The starting design was a 65-residue minibinder that laid two helices against a bacterial folate-dependent protein for Fe/S cluster synthesis and repair in oxidative stress. All structures here were models of the target–binder complex, and all binding outcomes were predicted from them rather than measured.

Target sequence: MIKRTPILKVSGKDAQSFLQGQLSSDINKIVDEQWQLNTYCQHQGRIIALMWVQKQGDDFYLDFALDLKTVVQNRLQMFALNAEVVFSEVDNQKKSTEEAQVTLATSEKFIPQDLNLDIEEVGVSFTKGCYPGQEVVARVHYLGKPKRRLYRFECDFEVNPLDKLTLEDTTKNVGTVLNQVKSCFFAVLKIAEKDKTLFVNNQPVKLLELANFSS

Starting design: NMTDEEKAKLYYDMLMYAIQKVKWFARKEKAEGGLTEEERKEALQAIKDIREIADMYEKQLKKME

Predicted complex (target, then binder):
């Protein structure tokens, strides 16, 4: 059981329909009091925020990185236009996440497929209506194939968001670090390179597995 | 809190999203032989949004001169 710490509340008559038009998962299918994985994307399908959403009655609670709060709230407010929606801050002490995380530093760098969110539709619905960037996400799903995936790695040294994954004897970027949790880190990596010896800051790292959000 | 440049970018993104919705309904109308009453209302609202957002975007661009 993972403890979630929402930082934004979305309420009002139009809250559900508004979020349904903004987020990547099917908000109409949220099981009350359960957390649903979502993204908030810009119109080119790049993830602004990776978030967990919970419905409590007619109210919605959004858990995402604290340094994205102002960016996300301002953008949602502008997109609300004529919708009857109220945004309220929720006072939570953020705790260390043990999962992959998108923060301000890594915002707008990835599409949902890069973070494995298409797998079993864990963070994207392909049968819902419109949301910003859906055309790009759908195109990759129906007409293409993912070229990058999110993996969990092991290392005994510090890594930072946006550090590059490289191959031996090259400076070519084959992947990008998201976040570190203890002796593990999460990174988006070109699938073609998953079986090669990989380095961060010229030190070898060990690929453990494809990252998972629902376990 | 947002800069003029950030606002202009957001208005553009909002406009692109409203256009995307109109395209989605146009494709659905063709594929399914029409729209439901709710879908038709949503499509008409998206068209109204295009006009409103275009005006807001124009005002923002003029302010930046």
């Amino acid at each position: 059981m993972i403890k979630r710490t929402p930082i934004l509340k979305v309420s009002g008559k139009d809250a559900q329909s508004f979020l349904q038009g903004q987020l990547s998962s099917d908000i109409n299918k949220i099981v009350d009091e359960q957390w649903q994985l979502n993204t908030y994307c810009q119109h080119q399908g790049r993830i602004i925020a990776l978030m967990w959403v919970q419905k409590q009655g007619d109210d919605f609670y959004l858990d995402f990185a604290l340094d994205l709060k102002t960016v996300v709230q301002n953008r949602l407010q502008m997109f609300a236009l004529n919708a009857e929606v109220v945004f309220s801050e929720v006072d939570n002490q953020k705790k260390s996440t043990e999962e992959a995380q998108v923060t301000l530093a890594t915002s707008e760098k990835f599409i949902p497929q890069d973070l494995n969110l298409d797998i079993e539709e864990v963070g994207v619905s392909f049968t819902k209506g419109c949301y910003p960037g859906q055309e790009v996400v759908a195109r990759v799903h129906y007409l293409g194939k993912p070229k990058r995936r999110l993996y969990r790695f092991e290392c005994d040294f510090e890594v930072n968001p946006l550090d590059k994954l490289t191959l031996e004897d090259t400076t070519k970027n084959v992947g990008t670090v998201l976040n570190q949790v203890k002796s593990c880190f999460f990174a988006v990596l070109k699938i073609a390179e998953k079986d090669k010896t990989l380095f961060v800051n010229n030190q070898p790292v060990k690929l453990l597995e494809l990252a998972n959000f629902s376990s | 809190n947002m800069t003029d440049e950030e606002k202009a970018k957001l208005y553009y993104d909002m406009l692109m999203y409203a256009i995307q919705k109109v395209k989605w309904f146009a494709r659905k109308e063709k594929a399914e032989g029409g729209l439901t009453e709710e879908e038709r209302k949503e499509a008409l609202q998206a068209i109204k949004d295009i006009r409103e957002i275009a005006d807001m975007y124009e005002k923002q661009l003029k302010k930046m001169e």

The binder's first helix made most of the contacts, running from target R75, M78 and F79, past H43, to the target loop around C130 and the nearby E135. The second helix met target L81 and N82. Each mutant was built on, and compared with, the best design so far, called the reference.

## Mutant 1: M14→Q, I53→L

Binder M14 rested against target M78 and F79, and binder I53 against target L81. With M14→Q and I53→L, computed binding went down sharply. No reliable binding arrangement emerged. A polar amide probably suited this greasy patch poorly, although the leucine may also have contributed.

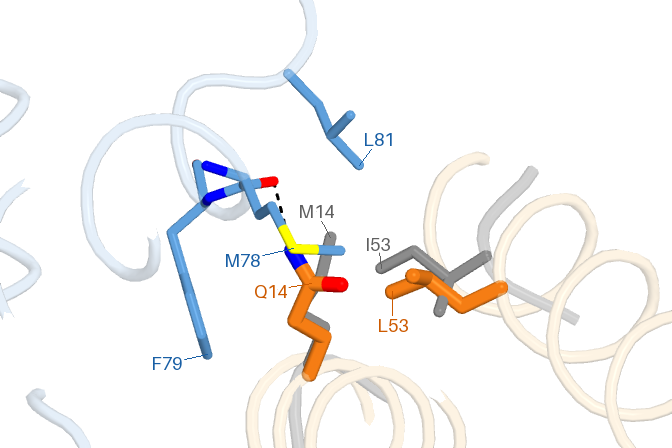
M14→Q and I53→L beside target M78, F79 and L81, with old side chains gray, new ones orange and target residues blue. Each close-up shows one of several predicted models, with close polar atoms joined by dashes; some don't hold up in repeat predictions, and the text doesn't count them.

## Mutant 2: Y11→I, M16→Q, Q20→E, W24→F

Y11→I and M16→Q replaced residues touching target M78 and H43, respectively. Q20→E altered a hydrogen-bond partner of the target's Y131 backbone, and W24→F a ring lying on target G129 and C130. The mutant underperformed badly in silico. Its placement was uncertain, and no single change could be blamed.

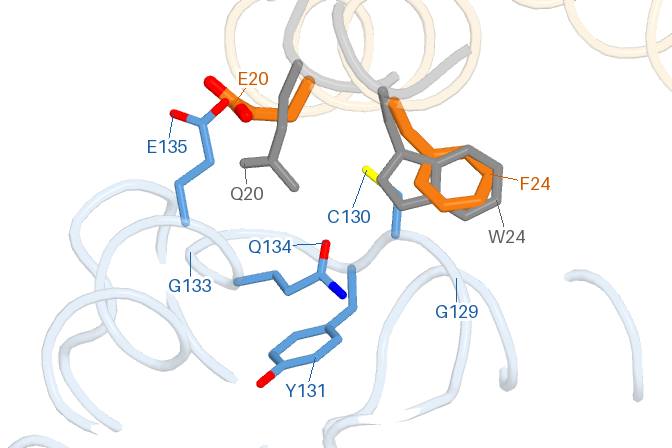
Q20→E and W24→F, overlaid on the reference pose, near target G129, C130, Y131 and E135.

## Mutant 3: K21→L, R27→I

Binder K21 leaned on target C130, while binder R27 formed a salt bridge with target E135. K21→L with R27→I was predicted to weaken binding greatly. The model could not settle on a complex, perhaps because two long, positive side chains had given way to hydrophobic ones near an acidic residue.

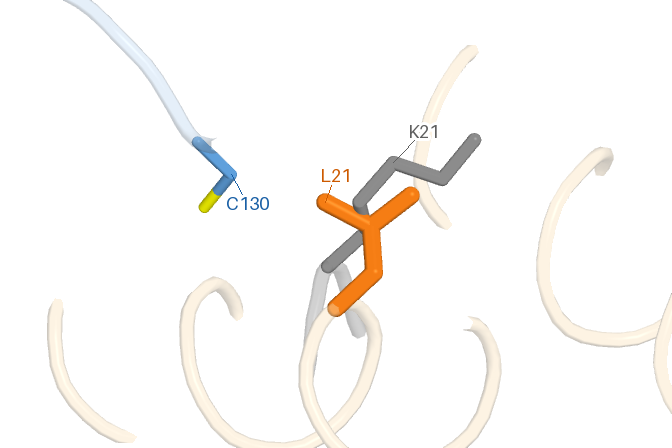
K21→L next to target C130.

## Mutant 4: K7→V, F25→Y, E52→Q, I53→V

K7→V and F25→Y changed positions without steady target contact. On the second helix, E52→Q altered the hydrogen-bond partner of target N82, and I53→V shortened a residue touching target L81. This mutant came out ahead in the prediction, and all four changes entered the reference.

Q52 kept the hydrogen bond, V7 and V53 grazed target M78 and L81 respectively, and Y25 stayed clear. Binder M14 now also reached target L81, so a snugger hydrophobic fit may explain the gain.

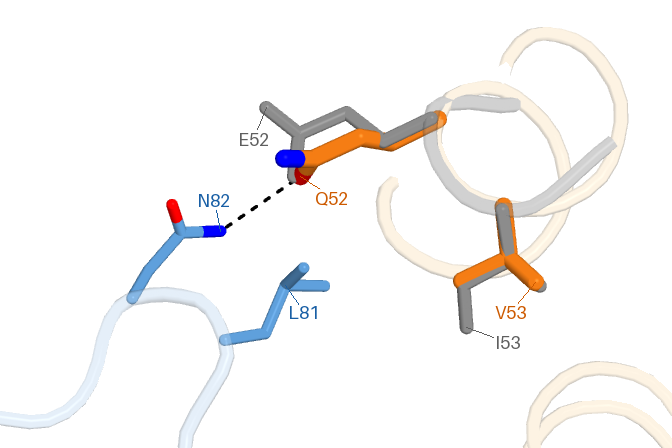
E52→Q and I53→V beside target L81 and N82.

## Mutant 5: Y17→D, Q52→I

Binder Y17 hydrogen-bonded to the target's G21 backbone and nestled against its F79, Y131 and P132; binder Q52 bonded to target N82. The predicted effect of Y17→D with Q52→I was strongly negative. No dependable complex was found. Aspartate probably could not fill the ring's space, and isoleucine has no side-chain group for hydrogen bonding.

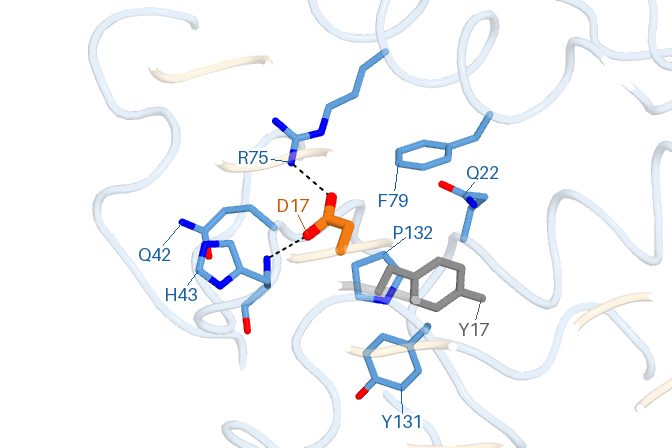
Y17→D among target Q22, F79, Y131 and P132.

## Mutant 6: D13→N, Y17→R, K21→M

D13→N neutralized a residue that paired with target R75 and hydrogen-bonded to target H43. Y17→R replaced the ring beside target F79 and P132, and K21→M a contact with target C130. Computed binding fell steeply, and the binder's position became uncertain. Losing an acid while adding arginine near the target's own R75 was plausibly unfavorable.

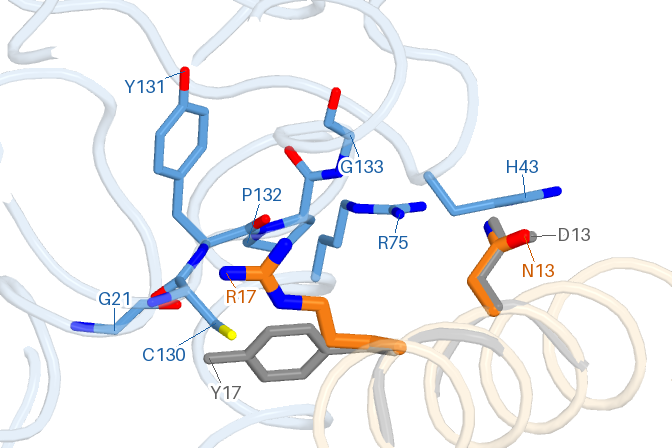
Y17→R and D13→N, overlaid on the reference pose, near target H43, R75, Y131 and P132.

## Mutant 7: Y12→H, M14→T, Y17→M, M56→Q

Y12→H altered a contact with target H43, and Y17→M the ring reaching target G21. M14→T and M56→Q replaced methionines that both touched target L81. The mutant finished far behind in the prediction, without a credible docked structure. The combination probably stripped away too much hydrophobic surface.

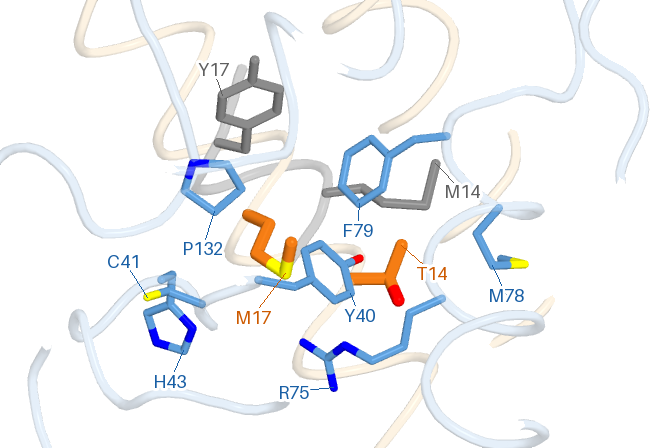
Y17→M and M14→T near target M78, F79 and P132.

## Mutant 8: L10→A, K21→L

Binder L10 lay across target R75 and M78, and binder K21 against target C130. Together, L10→A and K21→L were predicted to weaken binding substantially.

A10 retained M78 but lost R75, L21 still touched C130, and binder K9 gained a salt bridge to target E108. Reduced packing at position 10 was a plausible cause, but K21→L had now appeared in two mutants that fared poorly.

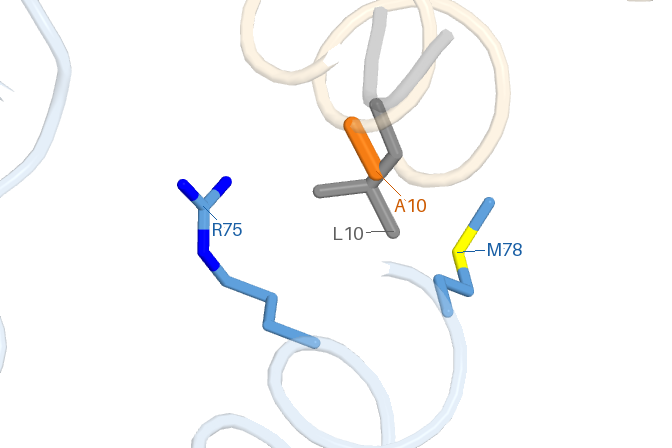
L10→A beside target R75 and M78.

## Mutant 9: Y11→W, M16→S, Y17→V, K23→P

Y11→W, M16→S and Y17→V changed residues touching target M78, H43 and P132, respectively, while K23→P replaced a salt-bridge partner of target E135. In silico, the mutant underperformed by a wide margin. It could not be placed reliably. Proline may have disrupted the main helix, compounding the loss of Y17.

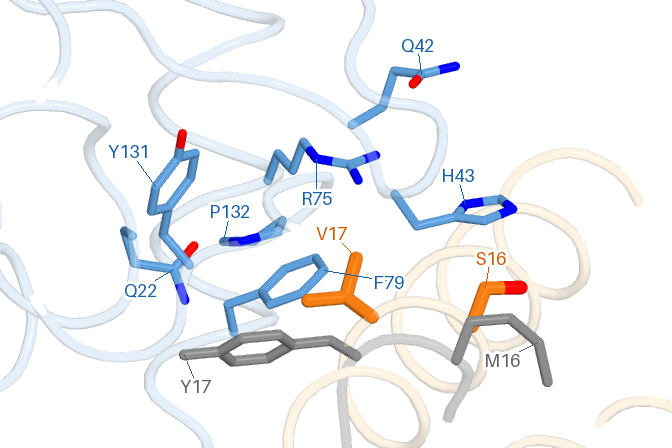
Y17→V and M16→S, overlaid on the reference pose, near target H43, F79, Y131 and P132.

## Mutant 10: K21→R, K23→R

K21→R and K23→R exchanged the lysines that touched target C130 and paired with target E135, respectively. Computed binding went up, and both arginines were carried forward.

Each kept its predecessor's partner. Arginine preserves the charge while offering a broader group for packing and hydrogen bonding, which may have helped, though the contacts alone did not explain the gain.

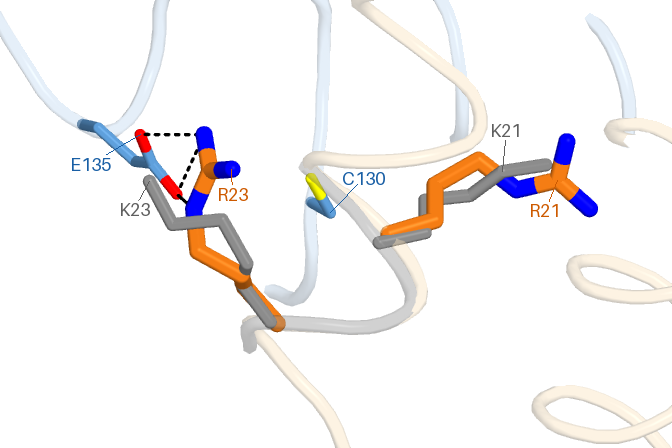
K21→R and K23→R with target C130 and E135.

## Mutant 11: Q20→H, V53→T

In the reference, binder Q20 hydrogen-bonded to the target backbone at Y131 and G133, and binder V53 touched target L81. Q20→H with V53→T left predicted binding about level, so neither was kept.

H20 bonded to target Q134 instead, T53 lost steady contact, and binder R27 lost its salt bridge. Meanwhile, binder Y17 gained a bond to the target's C130 backbone and binder Q52 reached L81. These gains and losses apparently balanced.

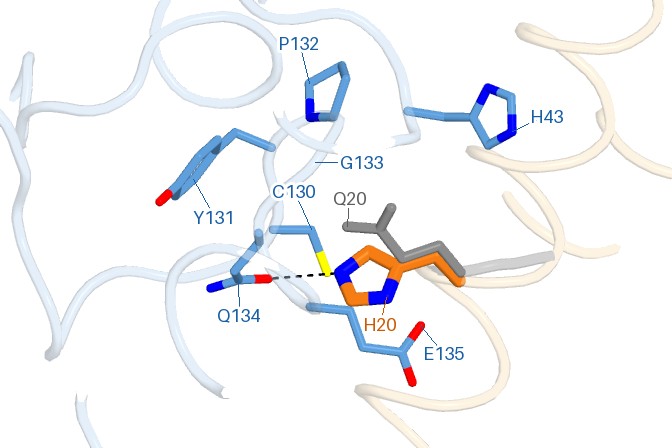
Q20→H near target Y131, G133, Q134 and E135.

## Mutant 12: W24→Y, A31→E, M56→L

W24→Y reduced a ring spanning target K128, G129 and C130. A31→E changed a position without steady target contact, and M56→L a neighbor of target L81. The predicted effect was positive, and this mutant became the reference.

Y24 touched only C130, L56 kept L81, and E31 made no lasting contact. Elsewhere in the binder, Y17 bonded to the target's C130 backbone, M2 reached target N74, and K9 approached the like-charged target R75. A slight reseating may have helped, but no change could be credited alone.

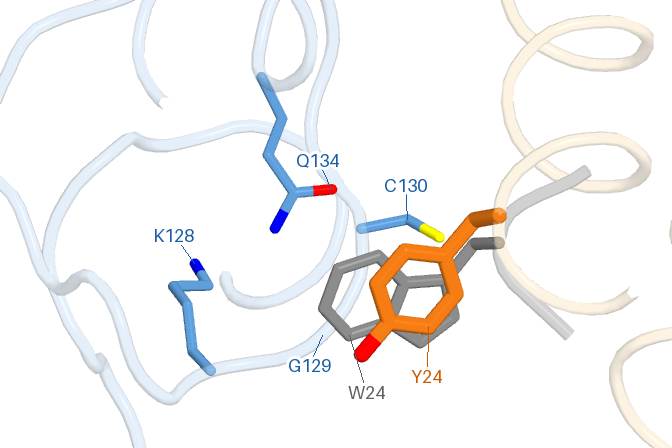
W24→Y beside target K128, G129 and C130.

## Mutant 13: L10→F, D13→I, M16→V

L10→F enlarged the residue on target R75 and M78, D13→I removed the acid paired with R75, and M16→V shortened a contact with target H43. Computed binding dropped heavily, leaving no trustworthy complex. The missing salt bridge was a likely contributor, as were two β-branched residues, which tend to suit helices less well.

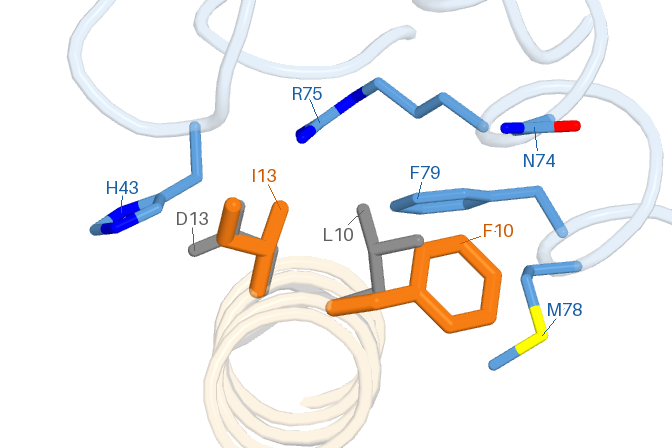
L10→F and D13→I, overlaid on the reference pose, near target H43, R75 and M78.

## Mutant 14: D13→E, R21→E

D13→E lengthened the acid facing target H43 and R75, and R21→E reversed the charge beside target C130. This pair came out far behind in the prediction, with the binder's placement unresolved. The salt bridge may have required aspartate's shorter reach, or position 21 a positive charge, or both.

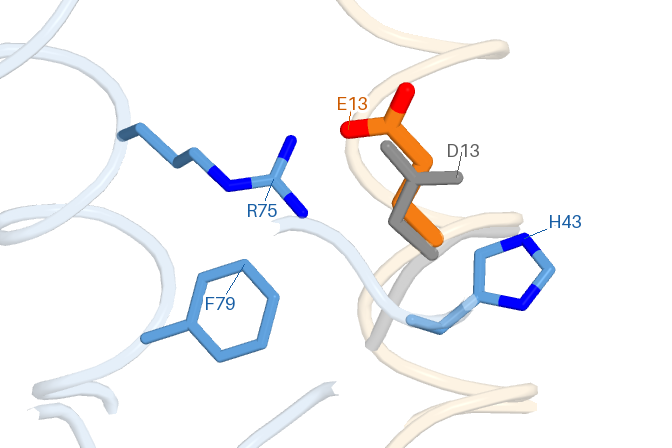
D13→E, overlaid on the reference pose, near target H43, R75 and F79.

## Mutant 15: L10→M, Q20→Y

L10→M changed the residue covering target R75 and M78, and Q20→Y the amide bonded to the target's Y131 and G133 backbone. The predicted effect was roughly neutral, and the reference stood.

M10 kept both partners, while Y20 touched target C130 and E135 and bonded to target Q134. Binder L56 lost target L81, and binder K9 moved away from R75. Both altered positions seemed to accept alternatives that maintained contact.

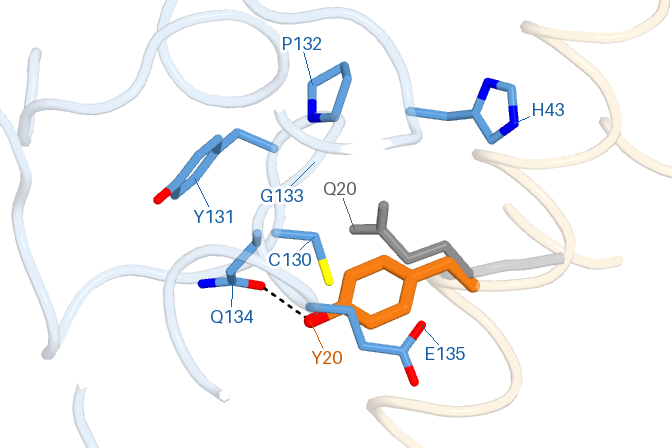
Q20→Y near target C130, Q134 and E135.

## Mutant 16: Y11→Q, R21→H, L56→F

Binder Y11, R21 and L56 touched target M78, C130 and L81, respectively. Introducing Y11→Q, R21→H and L56→F was predicted to weaken binding severely. Without a reliable structure the cause stayed open; lost aromatic packing, lost charge and crowding at L81 were all possible.

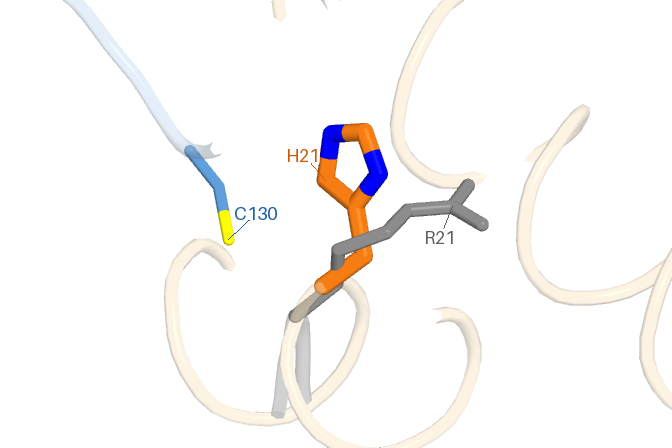
R21→H next to target C130.

## Mutant 17: V7→K, Y17→F, Q52→E

V7→K and Q52→E restored starting residues at positions that grazed target M78 and bonded to target N82, respectively. Y17→F removed the hydroxyl from the residue bonded to the target's G21 and C130 backbone. The mutant greatly underperformed in silico and gave no convincing complex.

Because K7 and E52 had been compatible with docking at the start, suspicion fell on the missing hydroxyl, although its effect was not isolated.

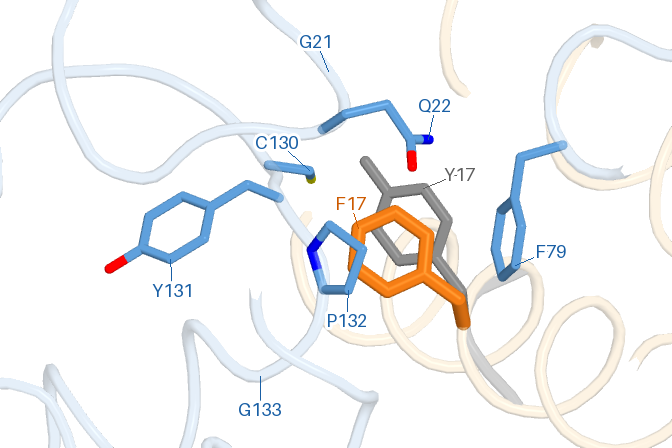
Y17→F, overlaid on the reference pose, among target G21, F79, C130, Y131 and P132.

## Mutant 18: Q20→E, R23→K, K48→R

Q20→E placed an acid where glutamine bonded to the target's Y131 and G133 backbone. R23→K altered the partner of target E135, and K48→R a position with no steady contact. Computed binding was essentially unchanged, and the reference was retained.

E20 bonded to the target backbone at G133, Q134 and E135, perhaps offsetting repulsion from E135's side chain. K23 kept the salt bridge, and R48 remained clear. This tolerance suggested that mutant 2 had suffered mainly from its other changes.

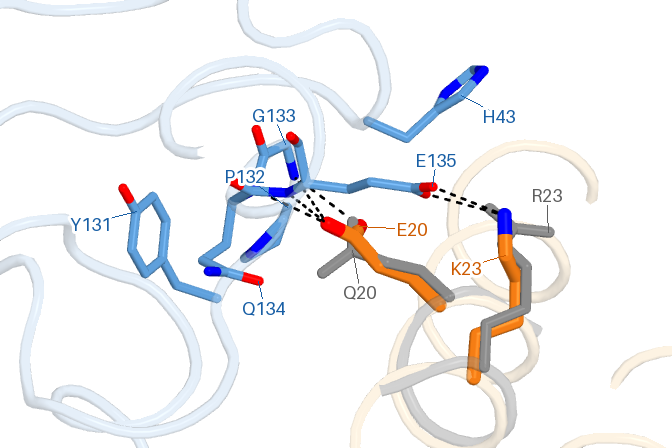
Q20→E and R23→K near target G133, Q134 and E135.

## The final design and the target's preferences

Mutant 12 was the best design overall, with a confidently modeled interface and predicted binding far above the start. It carried K7→V, K21→R, K23→R, W24→Y, F25→Y, A31→E, E52→Q, I53→V and M56→L.

Final design: NMTDEEVAKLYYDMLMYAIQRVRYYARKEKEEGGLTEEERKEALQAIKDIRQVADLYEKQLKKME

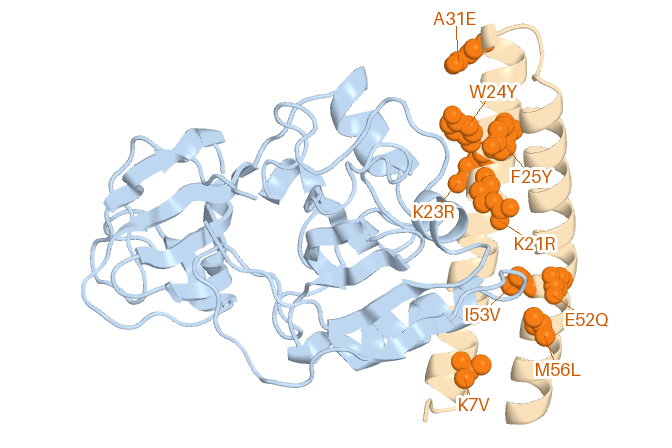
The final complex, with the target pale blue, the binder pale orange and side chains that differ from the start as orange spheres.

The predictions favored a first helix anchored by Y17, with its ring against target F79, Y131 and P132 and its hydroxyl available to the target backbone. They favored aspartate at binder position 13 beside target R75 and H43, and substantial hydrophobic side chains around target M78, F79 and L81: leucine or methionine at 10, tyrosine at 11, methionine at 14 and leucine at 56. Binder M16 against target H43 also persisted.

Along target C130 and E135, the preferred binder residues were positive at 21 and 23, ideally the arginine pair, and aromatic at 24. Position 20 accepted varied hydrogen-bonding side chains, while glutamine at 52 suited target N82.

Because changes always came in groups, these preferences remained inferences. The predictions argued against replacing Y17 or D13, removing the positive charge at 21, shrinking the hydrophobic core of the interface or making it polar, and putting proline in the main helix.